The target was a SAM-dependent methyltransferase from Secundilactobacillus collinoides.

Target sequence: MNLNGRLICEFGAAGNVAAICGAFGDELHALGLHYQVPFFFPETTAYQQLLEKHGFEVTDILAYDRPTILQGGMQGLGNWVQQFFESDLSCLSDTQQEMVIAHMADHLQDKLWVDDHWEADYRRLRVVARKIN

Starting binder sequence: MTEEEALNFEPPEGWNYFFLFDEDGKLEAAIFIFEGKPIPGFSKKRIEELPEWAAERLKKILKR

All structures, and the effects of every sequence change, were inferred by computation rather than measured.

## Candidate 1

For the binder carrying L7->M and N16->Y, predicted association was disfavored relative to the starting design, which remained the template. Binder L7, in the first helix, had rested against target I8, while N16, in the first strand, had hydrogen-bonded to target R124. The candidate could not be placed reliably, leaving the cause unresolved.

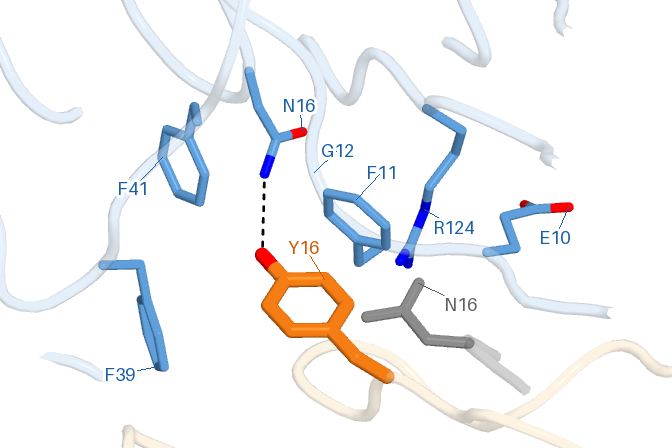
N16->Y near target F11 and R124, with the old side chain gray, the new one orange and target residues blue. These views use one predicted model apiece and draw its polar contacts as dashes; some don't hold up in repeat predictions, and the text doesn't count them.

## Candidate 2

With the loop changes F9->Y, P38->N and P40->G, affinity was expected to increase, and this candidate became the template. Position 9 still only grazed target R126, and the other two made no persistent contact. Binder P51 newly met target M1, but the contacts offered little explanation.

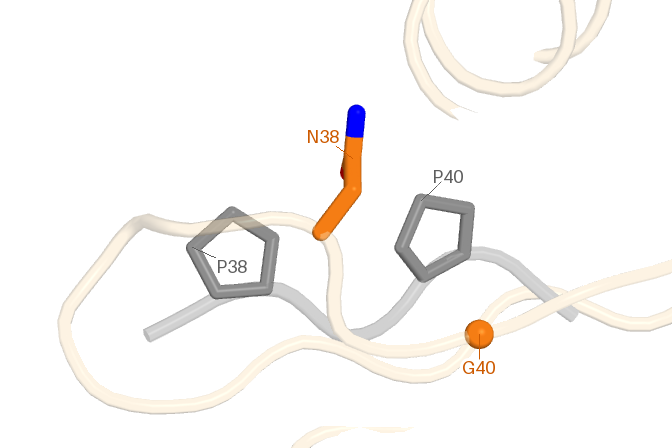
P38->N and P40->G, with no target residue close enough to draw.

## Candidate 3

With L7->K, Y17->A and F18->V in place, the binder greatly underperformed the template in prediction and lacked a dependable pose. In the template, strand residues Y17 and F18 together covered target L7, C9, E10 and F11. Shrinking both may have removed too much packing.

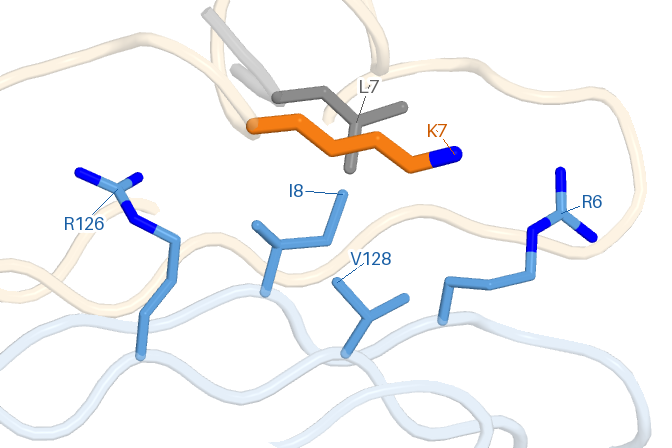
L7->K near target I8, R126 and V128.

## Candidate 4

For the binder carrying A6->W, E13->L and E23->N, modelled association was strongly disfavored. Binder A6 had lain against target I8, E13 against T68 and E23 against N4. Tryptophan may have been too large for an alanine's site, although no trustworthy pose was available to confirm this.

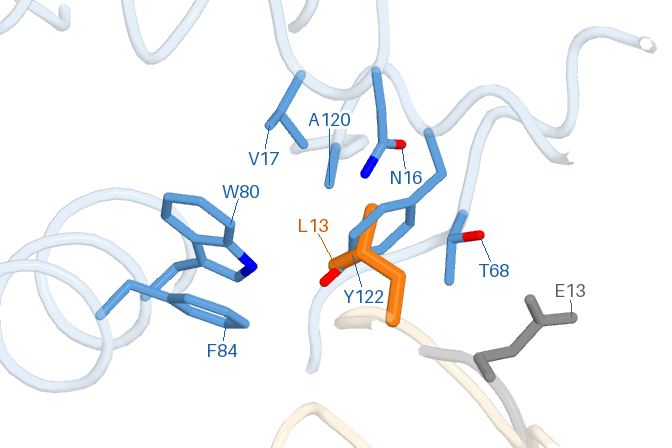
E13->L, laid onto the earlier pose, near target T68, W80 and Y122.

## Candidate 5

With E3->Q, F21->G and K45->E, affinity was predicted to fall sharply, and the pose became uncertain. Binder E3 had formed a salt bridge with target R6, which neutral glutamine cannot do. Binder F21 had paired its backbone with R6 and covered target I8, so a flexible glycine plausibly compromised both strand pairing and packing.

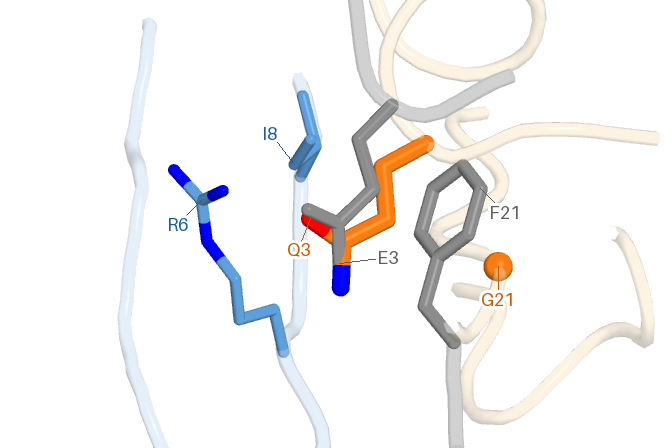
F21->G and E3->Q, laid onto the earlier pose, near target R6 and I8.

## Candidate 6

With E10->K, Y17->A and K59->E in place, the binder was computed to outperform the template and replaced it. A17 lost the tyrosine's packing and its hydrogen bond to target R126, but retained backbone pairing with target E10. Binder K10 approached that same acidic residue, while P11 gained packing against it and a backbone hydrogen bond to target R66. Removing the ring and reversing a nearby charge may have let this loop settle closer. Binder E59 made no lasting contact.

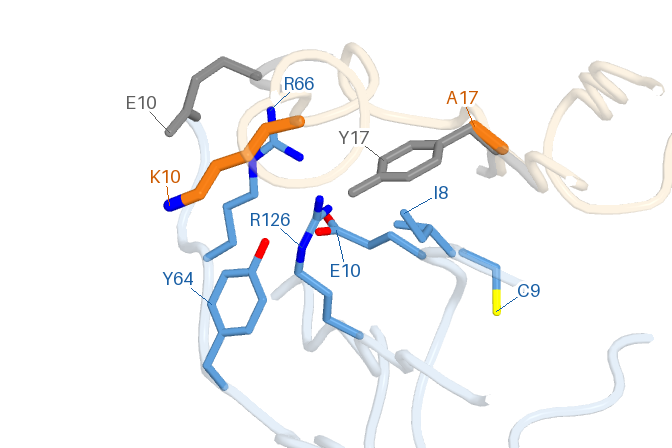
Y17->A and E10->K near target E10, Y64, R66 and R126.

## Candidate 7

For the binder carrying L7->K and F42->M, predicted association was favored, giving a new template with a shifted pose. K7 preserved the leucine's contacts with target I8 and V128, presumably through its aliphatic stem. Unlike the phenylalanine, loop residue M42 engaged the target, packing against F11 and forming a backbone hydrogen bond with F40, which binder K44 also reached. Since L7->K and Y17->A had now both been accommodated, suspicion for candidate 3 fell on F18->V, albeit in a different background.

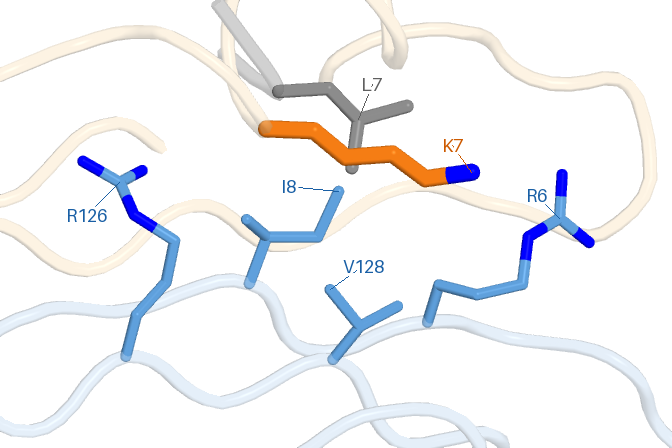
L7->K near target R6, I8 and V128.

## Candidate 8

With F19->W, E35->Y and L50->K, affinity was expected to decrease greatly. W19 retained its contacts with target I8, and Y35 gained packing on target F39. However, K50 lost the leucine's light contact with target L7 and Y47, and binder I47 lost target P42 and its hydrogen bond to Y47, suggesting a displaced second helix. The bond between binder N16 and target R124 also disappeared.

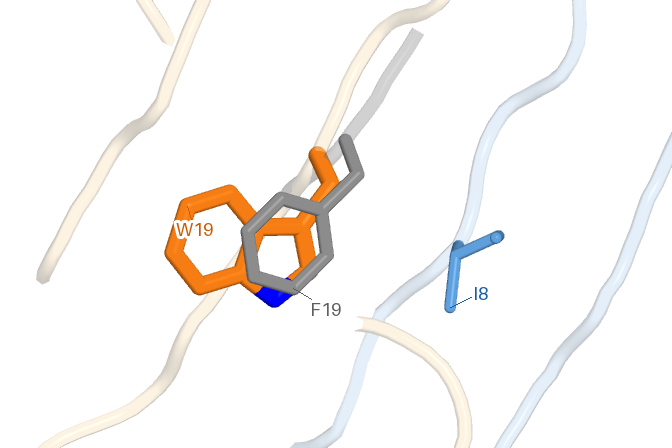
F19->W beside target I8.

## Candidate 9

With E23->D, G36->P and I47->L in place, the binder roughly matched the template in prediction and was not adopted. L47 kept the isoleucine's contacts with target F40, P42 and Y47 and added F11, consistent with either aliphatic isomer fitting there. Binder D23 lost a backbone hydrogen bond to target R6, and P36 only brushed target F84.

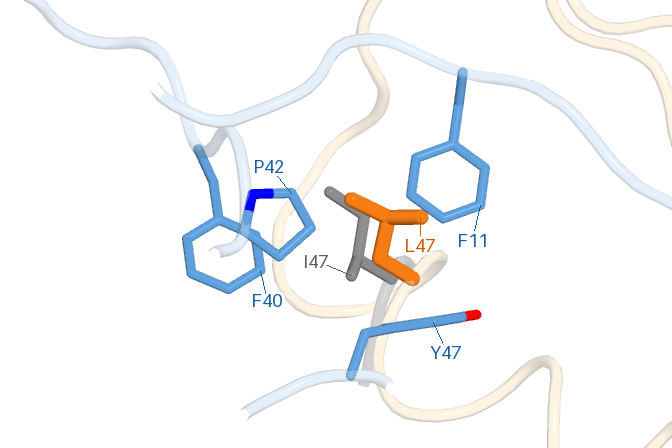
I47->L among target F11, F40, P42 and Y47.

## Candidate 10

For the binder carrying D22->N, K37->G and L50->D, computed association was disfavored. N22 remained peripheral, but G37 gave up the lysine's packing on target F84. D50 lost touch with the target, and the hold of binder I47 loosened again, hinting that a charge at position 50 suited this nonpolar surface poorly.

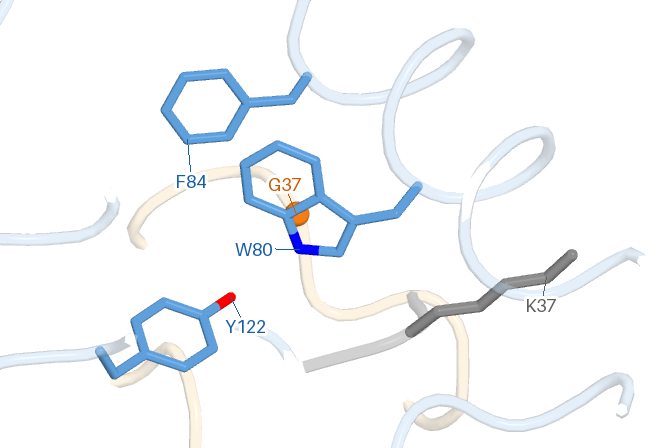
K37->G, with the old binder laid onto the new pose, near target W80 and F84.

## Candidate 11

With P11->S, D24->E and I39->V, affinity was predicted to drop steeply. Binder I39 had nestled among target V17, F39, W80 and F84, with a backbone hydrogen bond to target N16, and valine retained none of this. Binder S11 also lost the proline's packing on target E10, while position 24 stayed marginal. Disengagement from the aromatic cluster seemed the likeliest cause.

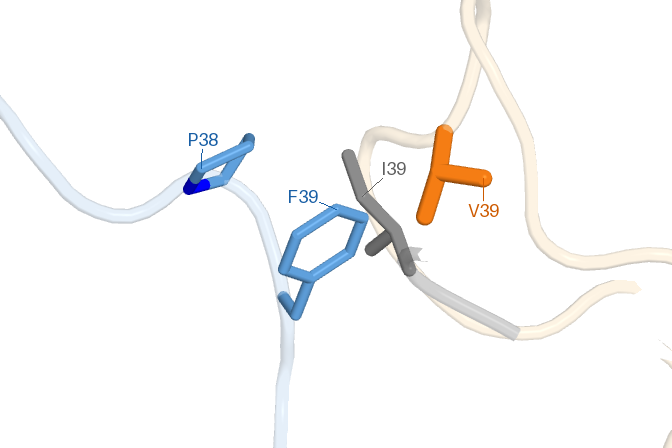
I39->V, with the old binder laid onto the new pose, near target P38 and F39.

## Candidate 12

With F19->M, I47->F and L50->G in place, the binder was modelled to underperform the template. M19 retained its contacts with target I8, although binder E3 and A6 lost theirs. F47 reached target L50 but forfeited the backbone hydrogen bond to target Y47, and G50 merely skimmed target H54. The larger ring and helix-destabilizing glycine may have reseated the second helix.

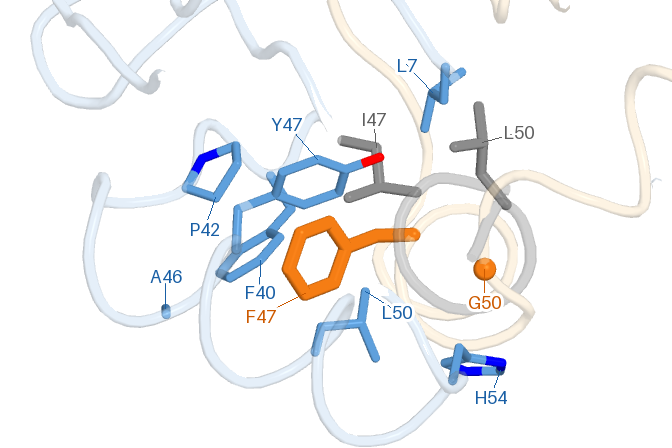
I47->F and L50->G near target F40, P42, Y47 and H54.

## Candidate 13

For the binder carrying L20->V and M42->F, predicted association was disfavored. V20 exchanged target L7 for M1. The restored F42 packed on target F11 and F40 but lacked the methionine's backbone hydrogen bond, and binder K44 and I47 lost contacts nearby. A flexible side chain perhaps fitted better between these rings.

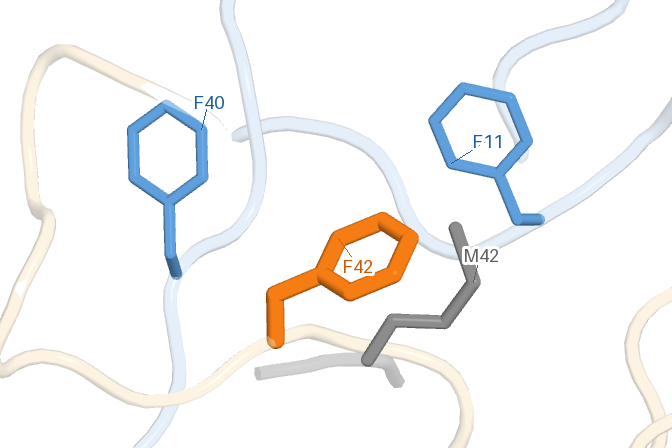
M42->F beside target F11 and F40.

## Candidate 14

With A17->I, L20->Q and L58->T, affinity was expected to decrease. I17 added packing on target C9 and E10, but binder Q20 left target L7, and T58 left target G5 and F56. Binder A54 also lost target L7. Two polar replacements in a hydrophobic patch plausibly outweighed any gain.

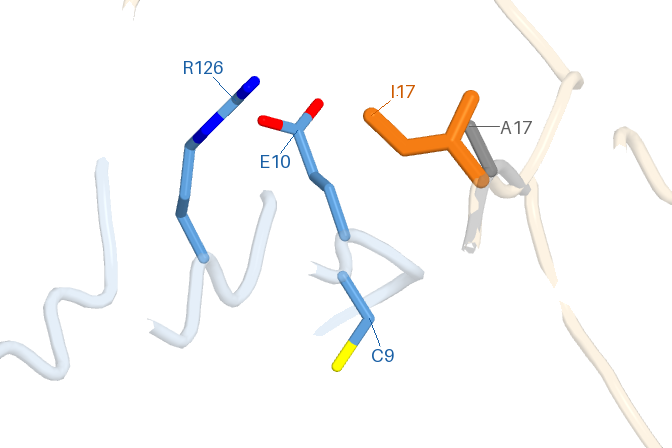
A17->I near target C9, E10 and R126.

## Candidate 15

With N16->R, G40->D and G41->D in place, the binder fell far short of the template in prediction, and its pose shifted. R16 traded the hydrogen bond to target R124, possibly through charge repulsion, for one to the backbone of target F40. Neither aspartate held a contact, and binder M42, K44 and I47 all lost interactions with F40. The glycines may have permitted a close approach that aspartates could not.

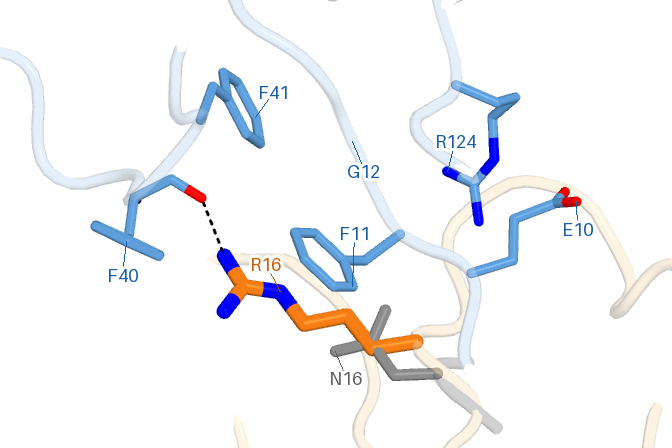
N16->R near target F11, F40 and R124.

## Candidate 16

For the binder carrying L20->V, G36->P and I39->P, modelled association was favored, and the candidate became the template. P39 preserved the isoleucine's contacts and added target F41, while P36 gained a backbone hydrogen bond to target Q83. V20 made only glancing contact, and the backbone bonds of binder E23 and M42 were lost. Proline packs well against aromatic rings and stiffens loops. Valine had disengaged here in candidate 11, so shape may have mattered more than size, although no change was isolated.

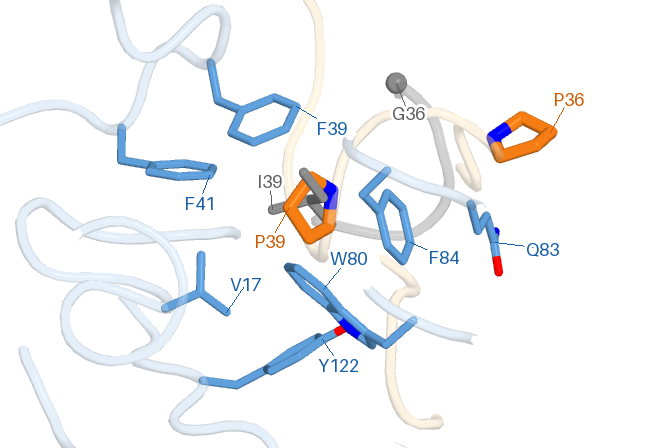
I39->P and G36->P near target F39, F41, W80, Q83 and F84.

## Candidate 17

With K10->Q, F19->L and A55->E, affinity was predicted to decrease. Q10 gained a hydrogen bond to target Y64, but L19 no longer packed on target I8. In the second helix, E55 exchanged packing on target F56 for a hydrogen bond to H54 and a salt bridge to K131, while binder E59 lost its own bridge to that lysine. The new polar contacts apparently failed to repay the lost packing.

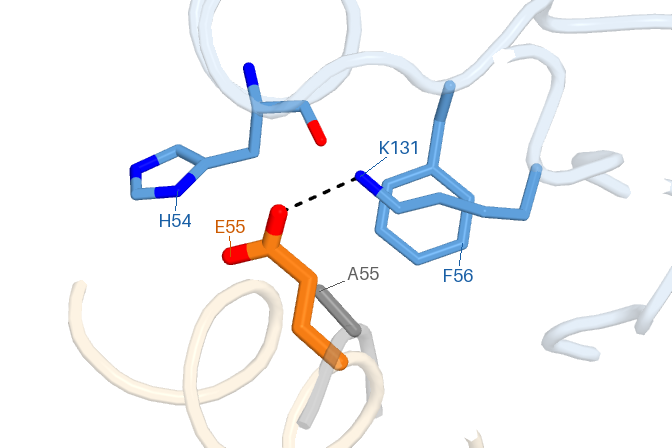
A55->E near target H54, F56 and K131.

## Candidate 18

With D24->S and K37->N in place, the binder was computed to perform about as well as the template, which was retained. S24 only grazed target R6. N37 lost the lysine's salt bridge to target E86 and hydrogen bond to Q83, and binder E59 lost its bridge to target K131. These presumably exposed interactions seemed to contribute little.

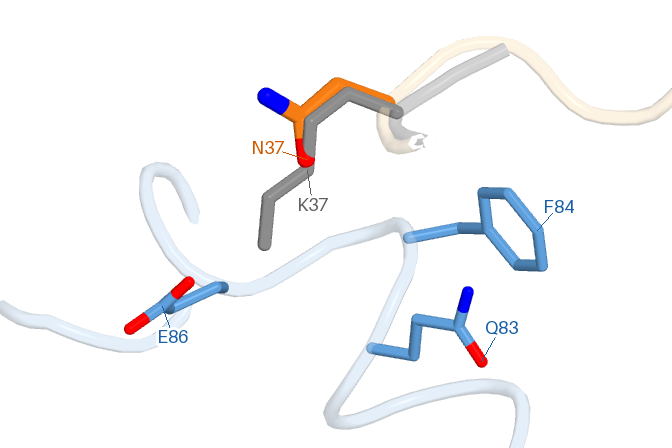
K37->N near target Q83, F84 and E86.

## What the predictions favored

Candidate 16 was the best design, with a confidently modelled interface and predicted binding far better than that of the start.

Final sequence: MTEEEAKNYKPPEGWNAFFVFDEDGKLEAAIFIFEPKNPGGMSKKRIEELPEWAAERLEKILKR

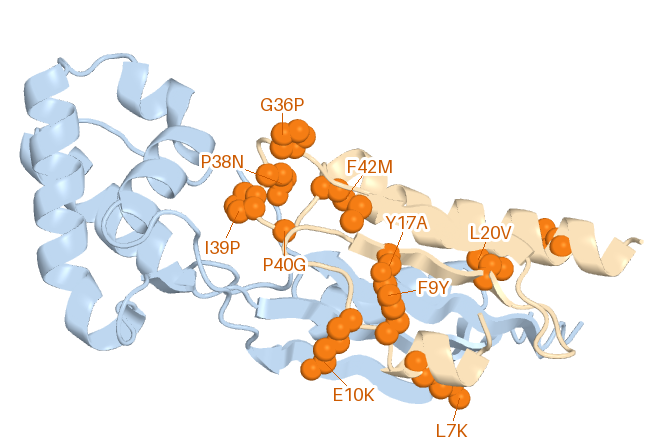
The final complex, with the target pale blue, the binder pale orange and side chains differing from the start as orange spheres.

The predictions favored a binder strand whose backbone at positions 17, 19 and 21 paired with target E10, I8 and R6. Alanine sufficed at 17, while phenylalanines at 18, 19 and 21 covered target C9, F11 and I8. Alongside, binder N16 bonded to target R124, E3 countered target R6, and a small A6 and long K7 flanked target I8.

The target's aromatic surfaces were best served by proline at binder position 39, glycines at 40 and 41, methionine at 42 and isoleucine or leucine at 47. In the second helix, nonpolar P51, A54, A55 and L58 covered the patch around target L7, Y47 and F56.

Because changes always came in groups, the cautions remained inferences. The predictions argued against shrinking binder F18 or F21, enlarging A6 or N16, adding charge at 40, 41 or 50, and trading hydrophobic packing at 55 or 58 for polar side chains.